The starting design was a 90-residue minibinder that laid three helices against a largely helical face of a bacterial DUF2267 domain-containing protein.

Target sequence: MPKEDVFASTVQKTNLLLKDIENELGWVDSKNKVYSLLRAVVQTLRDRLTVDEASDFGAQLPMLLRGIFYEGWRPSRVPIKFDRAEFIGEVERRFPSDPELPTEKMIHAVLAALGRYVTKGEMDDVKNMLPKDFRILFPE

Starting binder: GLSKEFIDEVMEELKKMAKAFKERAKQMFGDDAEKELRRFIIGMVMRLMNDKGAKIEQPYAIQDKIEELIEEGVSAEELIDEVEEALKQV

The predicted pose of the binder on its target:
């Protein structure tokens, strides 16, 4: 093929994102588990954000991951004003706790990996909309 | 209700996105590809309706209908046709 498929990069980006999370958490051969964790974190974050901010954030995700970002989204019911403990609890409801890793660490790993696809400006906008005690969940 | 023009725009974009997703789904998701394609269709309908200005309970009604069809076991191609019909009923 003389030219790459215009969508080839979304598969590569998605695979790299999942691998980054897997490596950060020290998981081996766990792509499906990482995907389930990613779904839990982005859907919980989506629901904590205003409609406009969720739309802006979702638009920066690889195409193959946008479906899980918007699946189940109820714009008339957001933002659900989770405090930090409630946010962590909602992730745990969607993704069972790992006995070896605190859920906060898993959330942090996902958000750090997403920093490769979401601009620093967008990530900073999200952080600034949230109470300050959420900052520990985000990369520096 | 939704205009014919609105429905045509949503469906045109949904079909393009679903096709692009389908072409890569087996590589990415393996045996789960059909499940993930249906999930993608749900998510993208919600996004497209929001982007094109559907501002009332309409997205919920469509989402609930789509989830019902998935539980009934309809194929992703049948789901796309049912999305169009559901949009006409709102």
């Amino acid at each position: 093929m003389p030219k790459e498929d215009v969508f080839a990069s979304t598969v590569q980006k998605t695979n790299l994102l999942l691998k980054d999370i897997e490596n950060e958490l020290g998981w081996v051969d766990s792509k499906n588990k990482v995907y389930s964790l990613l779904r839990a974190v982005v859907q919980t974050l989506r629901d904590r954000l205003t409609v406009d901010e969720a739309s802006d954030f979702g638009a920066q995700l690889p195409m193959l991951l946008r479906g899980i970002f918007y699946e189940g989204w109820r714009p008339s019911r957001v933002p659900i004003k989770f405090d930090r403990a409630e946010f962590i609890g909602e992730v745990e409801r969607r993704f069972p706790s790992d006995p070896e890793l605190p859920t906060e660490k898993m959330i942090h790993a996902v958000l750090a990996a997403l920093g490769r696809y979401v601009t620093k400006g967008e990530m900073d906008d999200v952080k600034n909309m949230l109470p300050k005690d959420f900052r520990i969940l985000f990369p520096e | 209700g939704l205009s014919k023009e609105f429905i045509d725009e949503v469906m045109e974009e949904l079909k393009k996105m679903a096709k692009a997703f389908k072409e890569r789904a087996k590589q990415m998701f393996g045996d789960d590809a059909e499940k993930e394609l249906r999930r993608f269709i749900i998510g993208m309908v919600m996004r497209l309706m929001n982007d094109k200005g559907a501002k009332i309970e309409q997205p919920y009604a469509i989402q609930d209908k789509i989830e019902e069809l998935i539980e009934e076991g309809v194929s992703a191609e049948e789901l796309i046709d049912e999305v169009e019909e559901a949009l006409k009923q709102v």

All structures and binding effects described here were computed, not observed in experiments.

Binder helix 1 covered target Phe7, Val11, Thr14, Tyr35 and Leu64. Helix 2 ran past target Tyr70 and Glu71, and its Glu36 formed a salt bridge with target Arg39. Helix 3 met the target loop from Glu71 to Arg74. Each mutant below changed the binder and was made from, and compared with, the best design so far.

F29M replaced the helix 1 phenylalanine that rested against target Tyr35. Predicted affinity decreased sharply, and the mutant could not be placed on the target with confidence. A flexible methionine was probably a poor substitute for the contact between two rings.

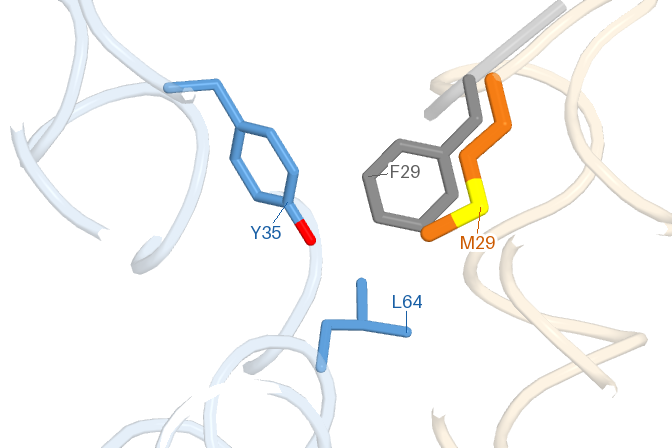
F29M is overlaid on the earlier pose, with the old side chain gray, the new one orange, and target Tyr35 and Leu64 blue. Throughout, dashed lines are the polar contacts of just the one model drawn; a bond that most other predictions lack is treated as absent in the text.

R39A+G43Y changed two helix 2 residues. Binder Arg39 lay against the target's like-charged Arg39, while Gly43 grazed target Gly67, Tyr70 and Glu71. The pair caused a large decrease in predicted affinity and left the binding mode uncertain. Tyrosine may have been too bulky for the space glycine occupied, but neither mutation was tried alone.

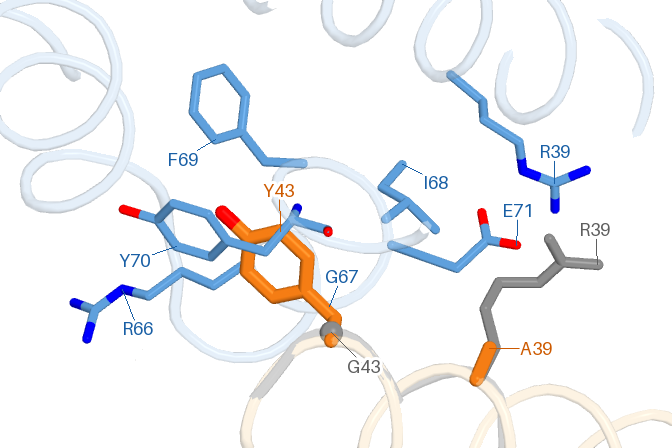
R39A+G43Y is overlaid on the earlier pose near target Arg39, Gly67, Tyr70 and Glu71.

R47Y exchanged a helix 2 arginine that leaned on target Tyr70. Predicted affinity increased greatly, and the mutation was carried forward. Tyr47 kept that contact, added packing against target Met63 and Arg66, and hydrogen-bonded to Arg66. Binder Met46 also settled onto target Tyr70, and Glu67 paired with target Arg74. A neutral ring with a polar tip probably suited this partly hydrophobic, positively charged patch better than another positive charge.

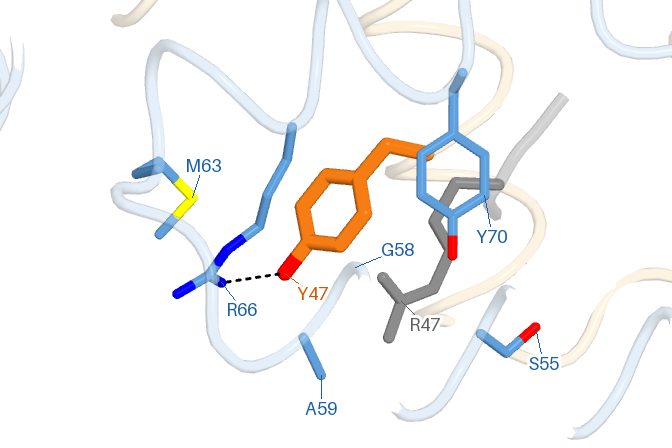
R47Y is shown with target Met63, Arg66 and Tyr70.

F29Y added a hydroxyl to the ring that now touched target Asn32 and Tyr35. A steep decrease in predicted affinity followed. Tyr29 held on to Tyr35 but lost Asn32. Together with F29M, this suggested a close-fitting site that favored a ring but could not comfortably house a hydroxyl.

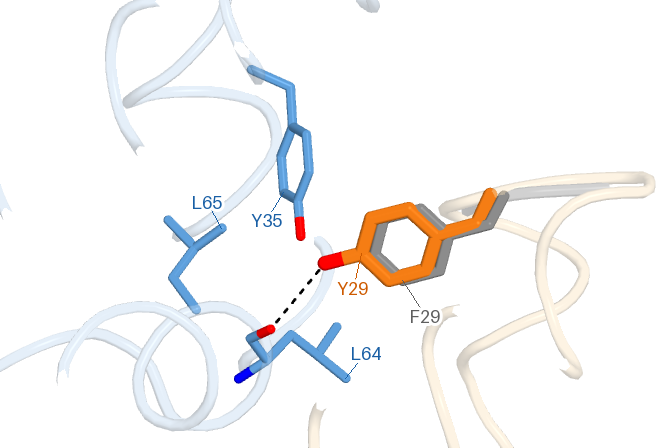
F29Y is shown near target Tyr35, Leu64 and Leu65, with the earlier binder overlaid on the new pose.

Y47S put a small alcohol in place of the tyrosine spanning target Met63, Arg66 and Tyr70. Predicted affinity decreased greatly. Ser47 reached only Tyr70, and binder Asn50 lost its hydrogen bond to that residue. A hydroxyl alone was apparently insufficient without the ring to cover the patch and carry it out to Arg66.

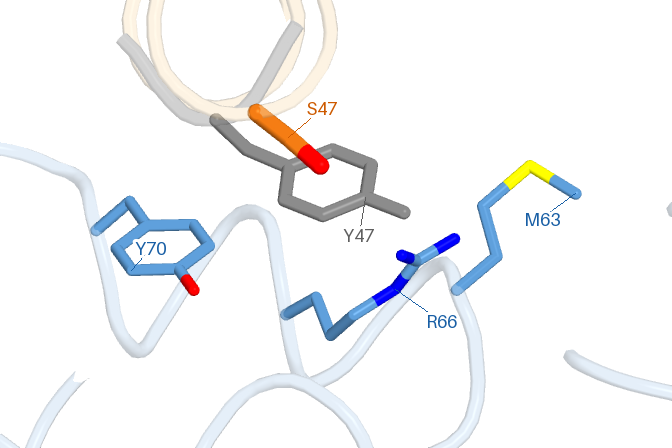
Y47S is shown beside target Met63, Arg66 and Tyr70.

P59I replaced a helix 3 proline that had no lasting contact with the target. Predicted affinity decreased. Ile59 made no stable contact either, so the interface did not explain the loss. Proline restricts the backbone and may have helped set the position of helix 3.

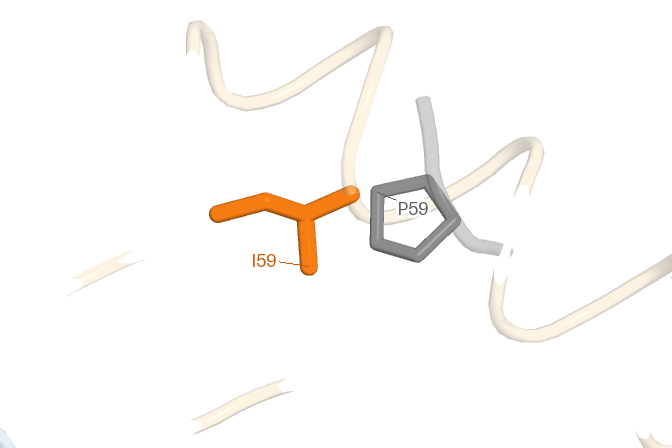
P59I is shown with no target residue close enough to draw.

Q63M altered the helix 3 glutamine lying against target Gly72 and Arg74. The decrease in predicted affinity was large, and no reliable bound arrangement emerged. Methionine is similar in length but lacks the amide, which may have been needed beside the loop's polar backbone.

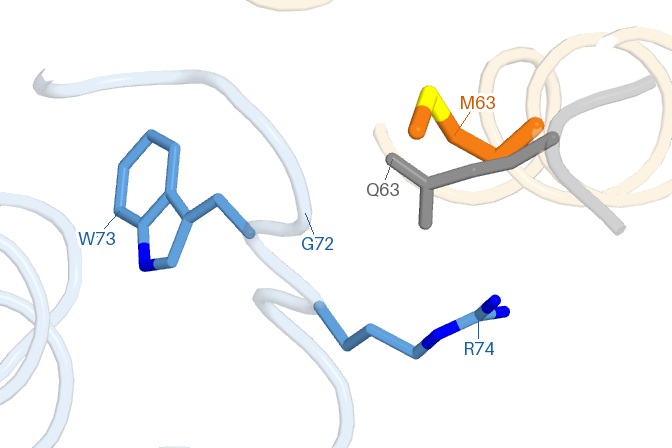
Q63M is overlaid on the earlier pose beside target Gly72, Trp73 and Arg74.

N50Q lengthened a helix 2 amide that touched and hydrogen-bonded to target Tyr70. Predicted affinity was essentially unchanged, and Asn50 stayed. Gln50 still lay against Tyr70 but bonded to target Ser55, plausibly an even trade of one hydrogen bond for another.

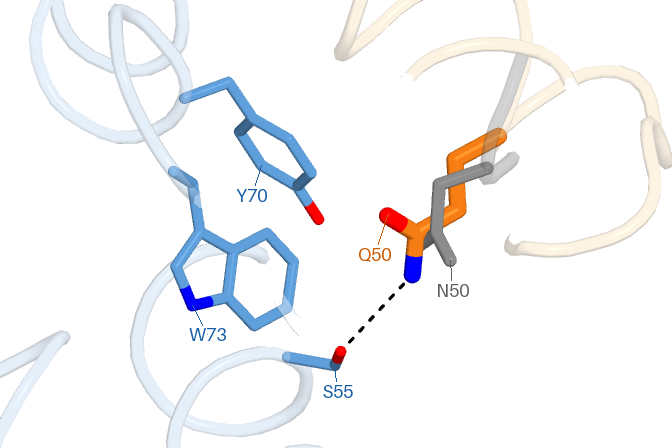
N50Q is shown with target Ser55, Tyr70 and Trp73.

M44L swapped a helix 2 methionine that only brushed target Met63 and Gly67. This decreased predicted affinity. Leu44 skimmed Gly67 alone, and binder Arg39 lost contact with target Glu71. The shorter, branched side chain may have fitted less well, though such light contacts were weak evidence.

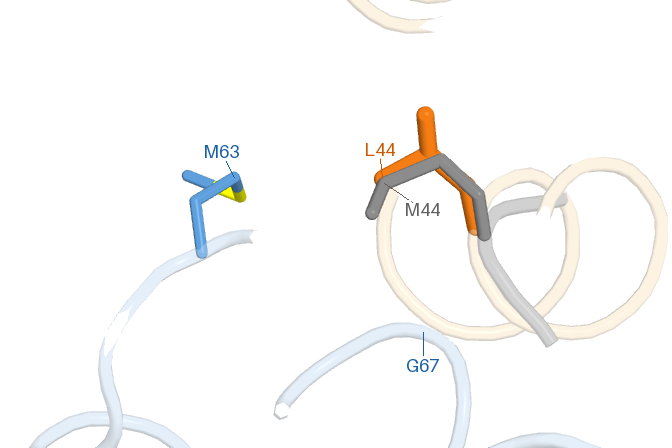
M44L is shown facing target Met63 and Gly67.

Q63D introduced a negative charge where glutamine met target Gly72 and Arg74. Predicted affinity decreased. Asp63 formed a salt bridge with Arg74 but gave up Gly72, and contacts shifted along the other two helices. The charge pair seemingly did not make up for the reach of the longer, neutral amide.

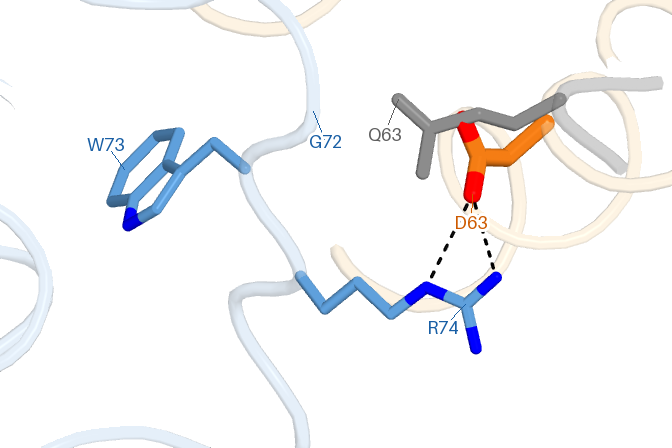
Q63D is shown beside target Gly72, Trp73 and Arg74.

Y47H+N50H placed histidines where Tyr47 engaged target Met63, Arg66 and Tyr70, and where Asn50 bonded to Tyr70. The result was a decrease in predicted affinity. His47 still touched Arg66 and Tyr70 but lost Met63 and the hydrogen bond, while His50 bonded to target Ser55. Since Gln50 had made that same switch without cost, the smaller ring at 47 was the likelier cause, although this mutant could not separate the two.

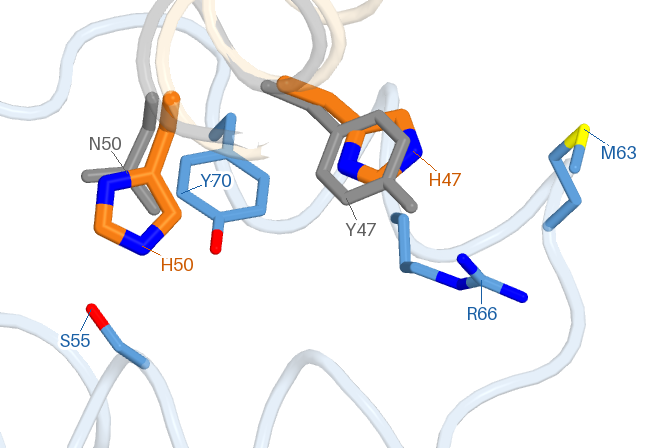
Y47H+N50H is shown with target Ser55, Met63, Arg66 and Tyr70.

Y60E replaced a helix 3 tyrosine resting on target Arg74 and Pro75. Predicted affinity increased by a wide margin, and Y60E joined R47Y in the best design so far. Glu60 preserved both contacts and hydrogen-bonded to the backbone and side chain of target Ser76, although binder Glu67 lost its salt bridge to Arg74. The carboxylate probably satisfied hydrogen-bond donors that tyrosine had left unused, with the nearby positive charge making it easier to accommodate.

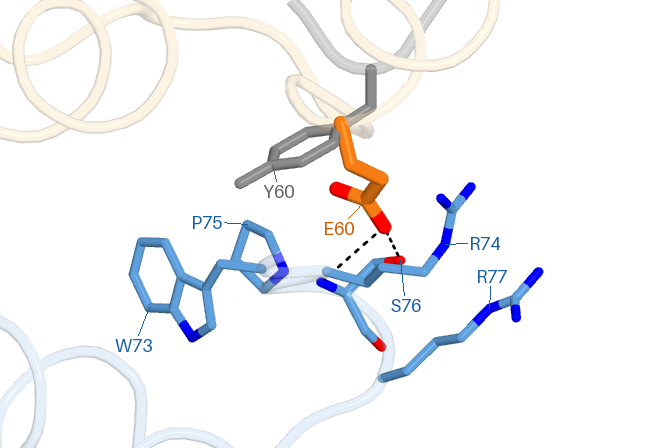
Y60E is shown with target Arg74, Pro75 and Ser76.

Y47R+N50E put charges in place of Tyr47, on the target patch around Arg66, and Asn50, which now touched target Ser55, Tyr70 and Trp73. Predicted affinity decreased steeply. Arg47 kept only its packing on Tyr70 and sat near the like charge of Arg66, while Glu50 lay against target Val51 and Trp73. Undoing R47Y could plausibly account for the loss, leaving the effect of Glu50 unknown.

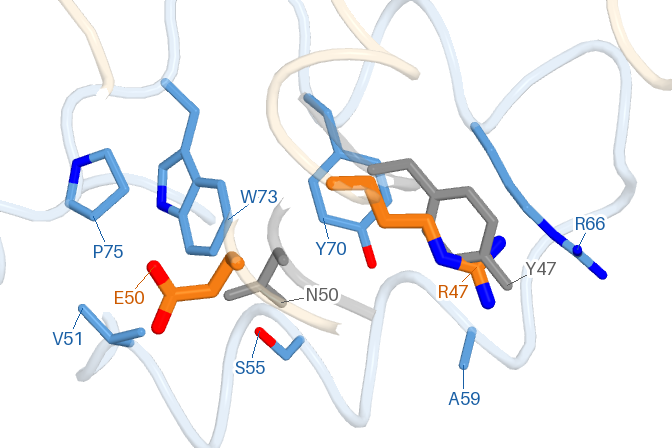
Y47R+N50E is shown among target Val51, Ser55, Arg66, Tyr70 and Trp73.

A20I+R24F made helix 1 more hydrophobic where Ala20 touched target Phe7 and Arg24 touched target Phe7 and Val11. Predicted affinity increased, and both mutations were kept. Ile20 stayed on Phe7, whereas Phe24 lay against target Thr14, Tyr35 and Leu64. Binder Met17 also reached Leu64, while Met28 left it and met target Lys31 and Asn32. Fuller burial of this mostly nonpolar surface was the likely benefit, though neither mutation could be credited separately.

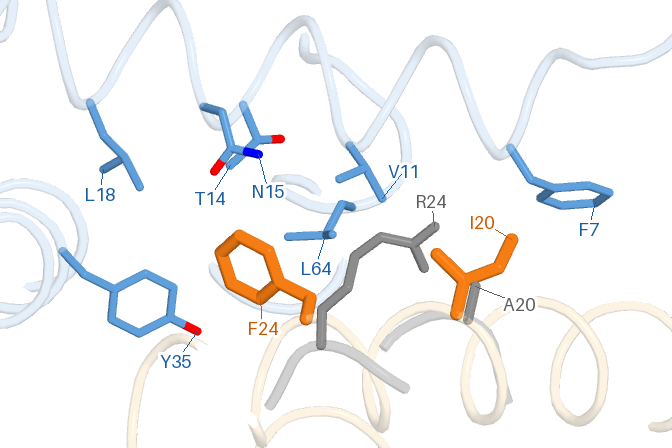
A20I+R24F is shown near target Phe7, Val11, Thr14, Tyr35 and Leu64, with the earlier binder overlaid on the new pose.

I42N substituted an amide for the helix 2 isoleucine against target Glu71. Predicted affinity held about level, so Ile42 remained. Asn42 made only glancing contact with target Glu71 and Gly72, and binder Gln63 shifted from Gly72 to target Arg74. The isoleucine contact probably contributed little, or the rearrangement offset its loss.

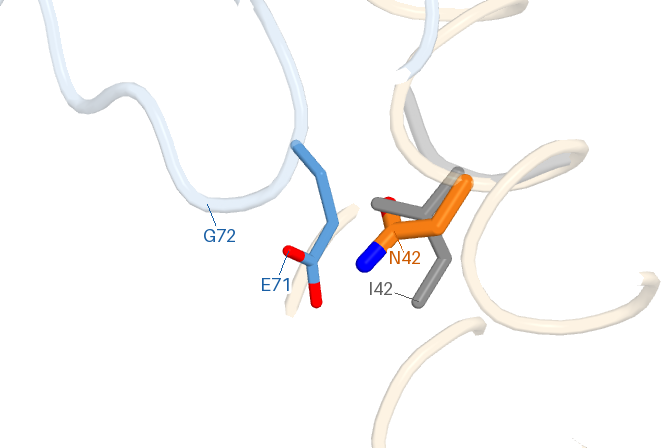
I42N is shown beside target Glu71 and Gly72.

M28I+K55S changed the helix 1 methionine beside target Lys31 and Asn32, along with a loop lysine that had no consistent target partner. There was no clear change in predicted affinity, and neither mutation was adopted. Ile28 touched the same two residues without the backbone hydrogen bond to Asn32, and Ser55 of the binder remained unengaged. Both positions seemed tolerant, unless their effects cancelled.

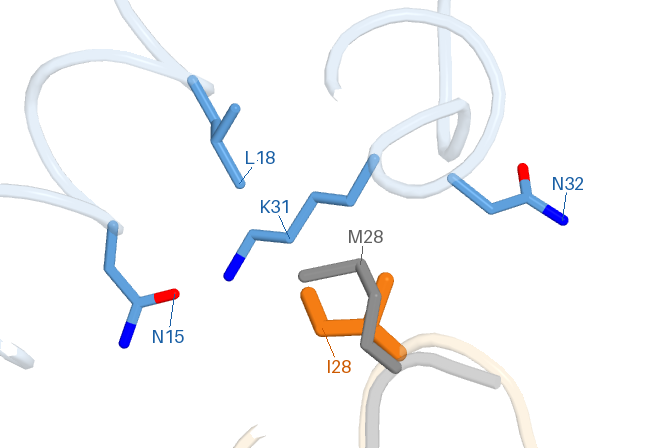
M28I is shown near target Asn15, Leu18, Lys31 and Asn32.

M28Q put a polar side chain in place of that methionine at target Lys31 and Asn32. Predicted affinity stayed about the same, and Met28 was retained. Gln28 added hydrogen bonds to Asn32 and the backbone of Lys31. These may merely have replaced bonds that the same groups would otherwise make with water.

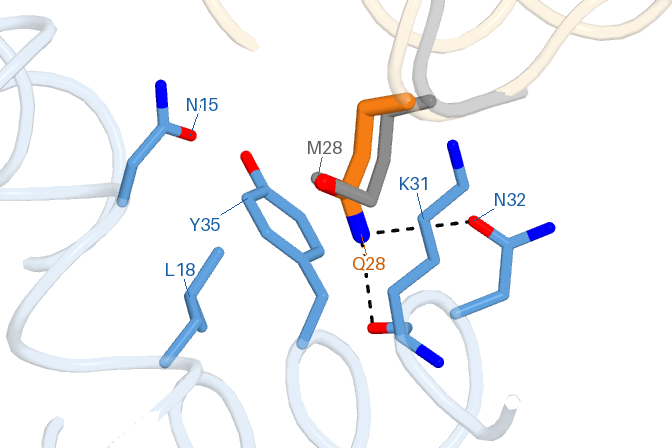
M28Q is shown with target Lys31, Asn32 and Tyr35.

The best design overall was A20I+R24F+R47Y+Y60E, with a confidently modelled interface and a large increase in predicted affinity over the start.

Final binder: GLSKEFIDEVMEELKKMAKIFKEFAKQMFGDDAEKELRRFIIGMVMYLMNDKGAKIEQPEAIQDKIEELIEEGVSAEELIDEVEEALKQV

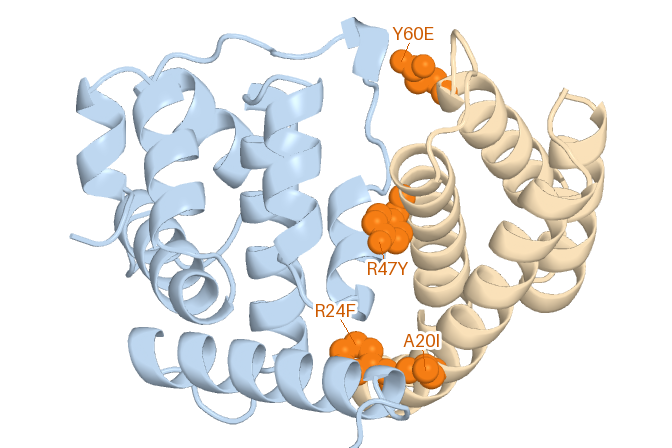
The final complex is shown with the target pale blue, the binder pale orange and the side chains that differ from the start as orange spheres.

For this target, the predictions favored a hydrophobic helix 1, an aromatic anchor on helix 2 and a polar helix 3. On helix 1, Ile20 and Phe24 together joined Met17, Phe21 and Phe29 over target Phe7, Tyr35 and Leu64. On helix 2, position 47 did best as tyrosine, which spanned target Met63, Arg66 and Tyr70 and supplied a hydrogen bond. On helix 3, Glu60 bonded to target Ser76 and Gln63 to the backbone of target Gly72 and Trp73, while Asp64 and Glu67, neither of them varied, paired with target Arg74.

Binder positions 28, 42 and 55 tolerated the substitutions tried, as 50 did glutamine, and an added hydrogen bond or salt bridge did not by itself ensure higher predicted affinity. The predictions argued against methionine or tyrosine at 29, a small or positively charged residue at 47, methionine or aspartate at 63, and the R39A+G43Y pair. They also favored keeping Met44 and Pro59, despite how little either touched the target.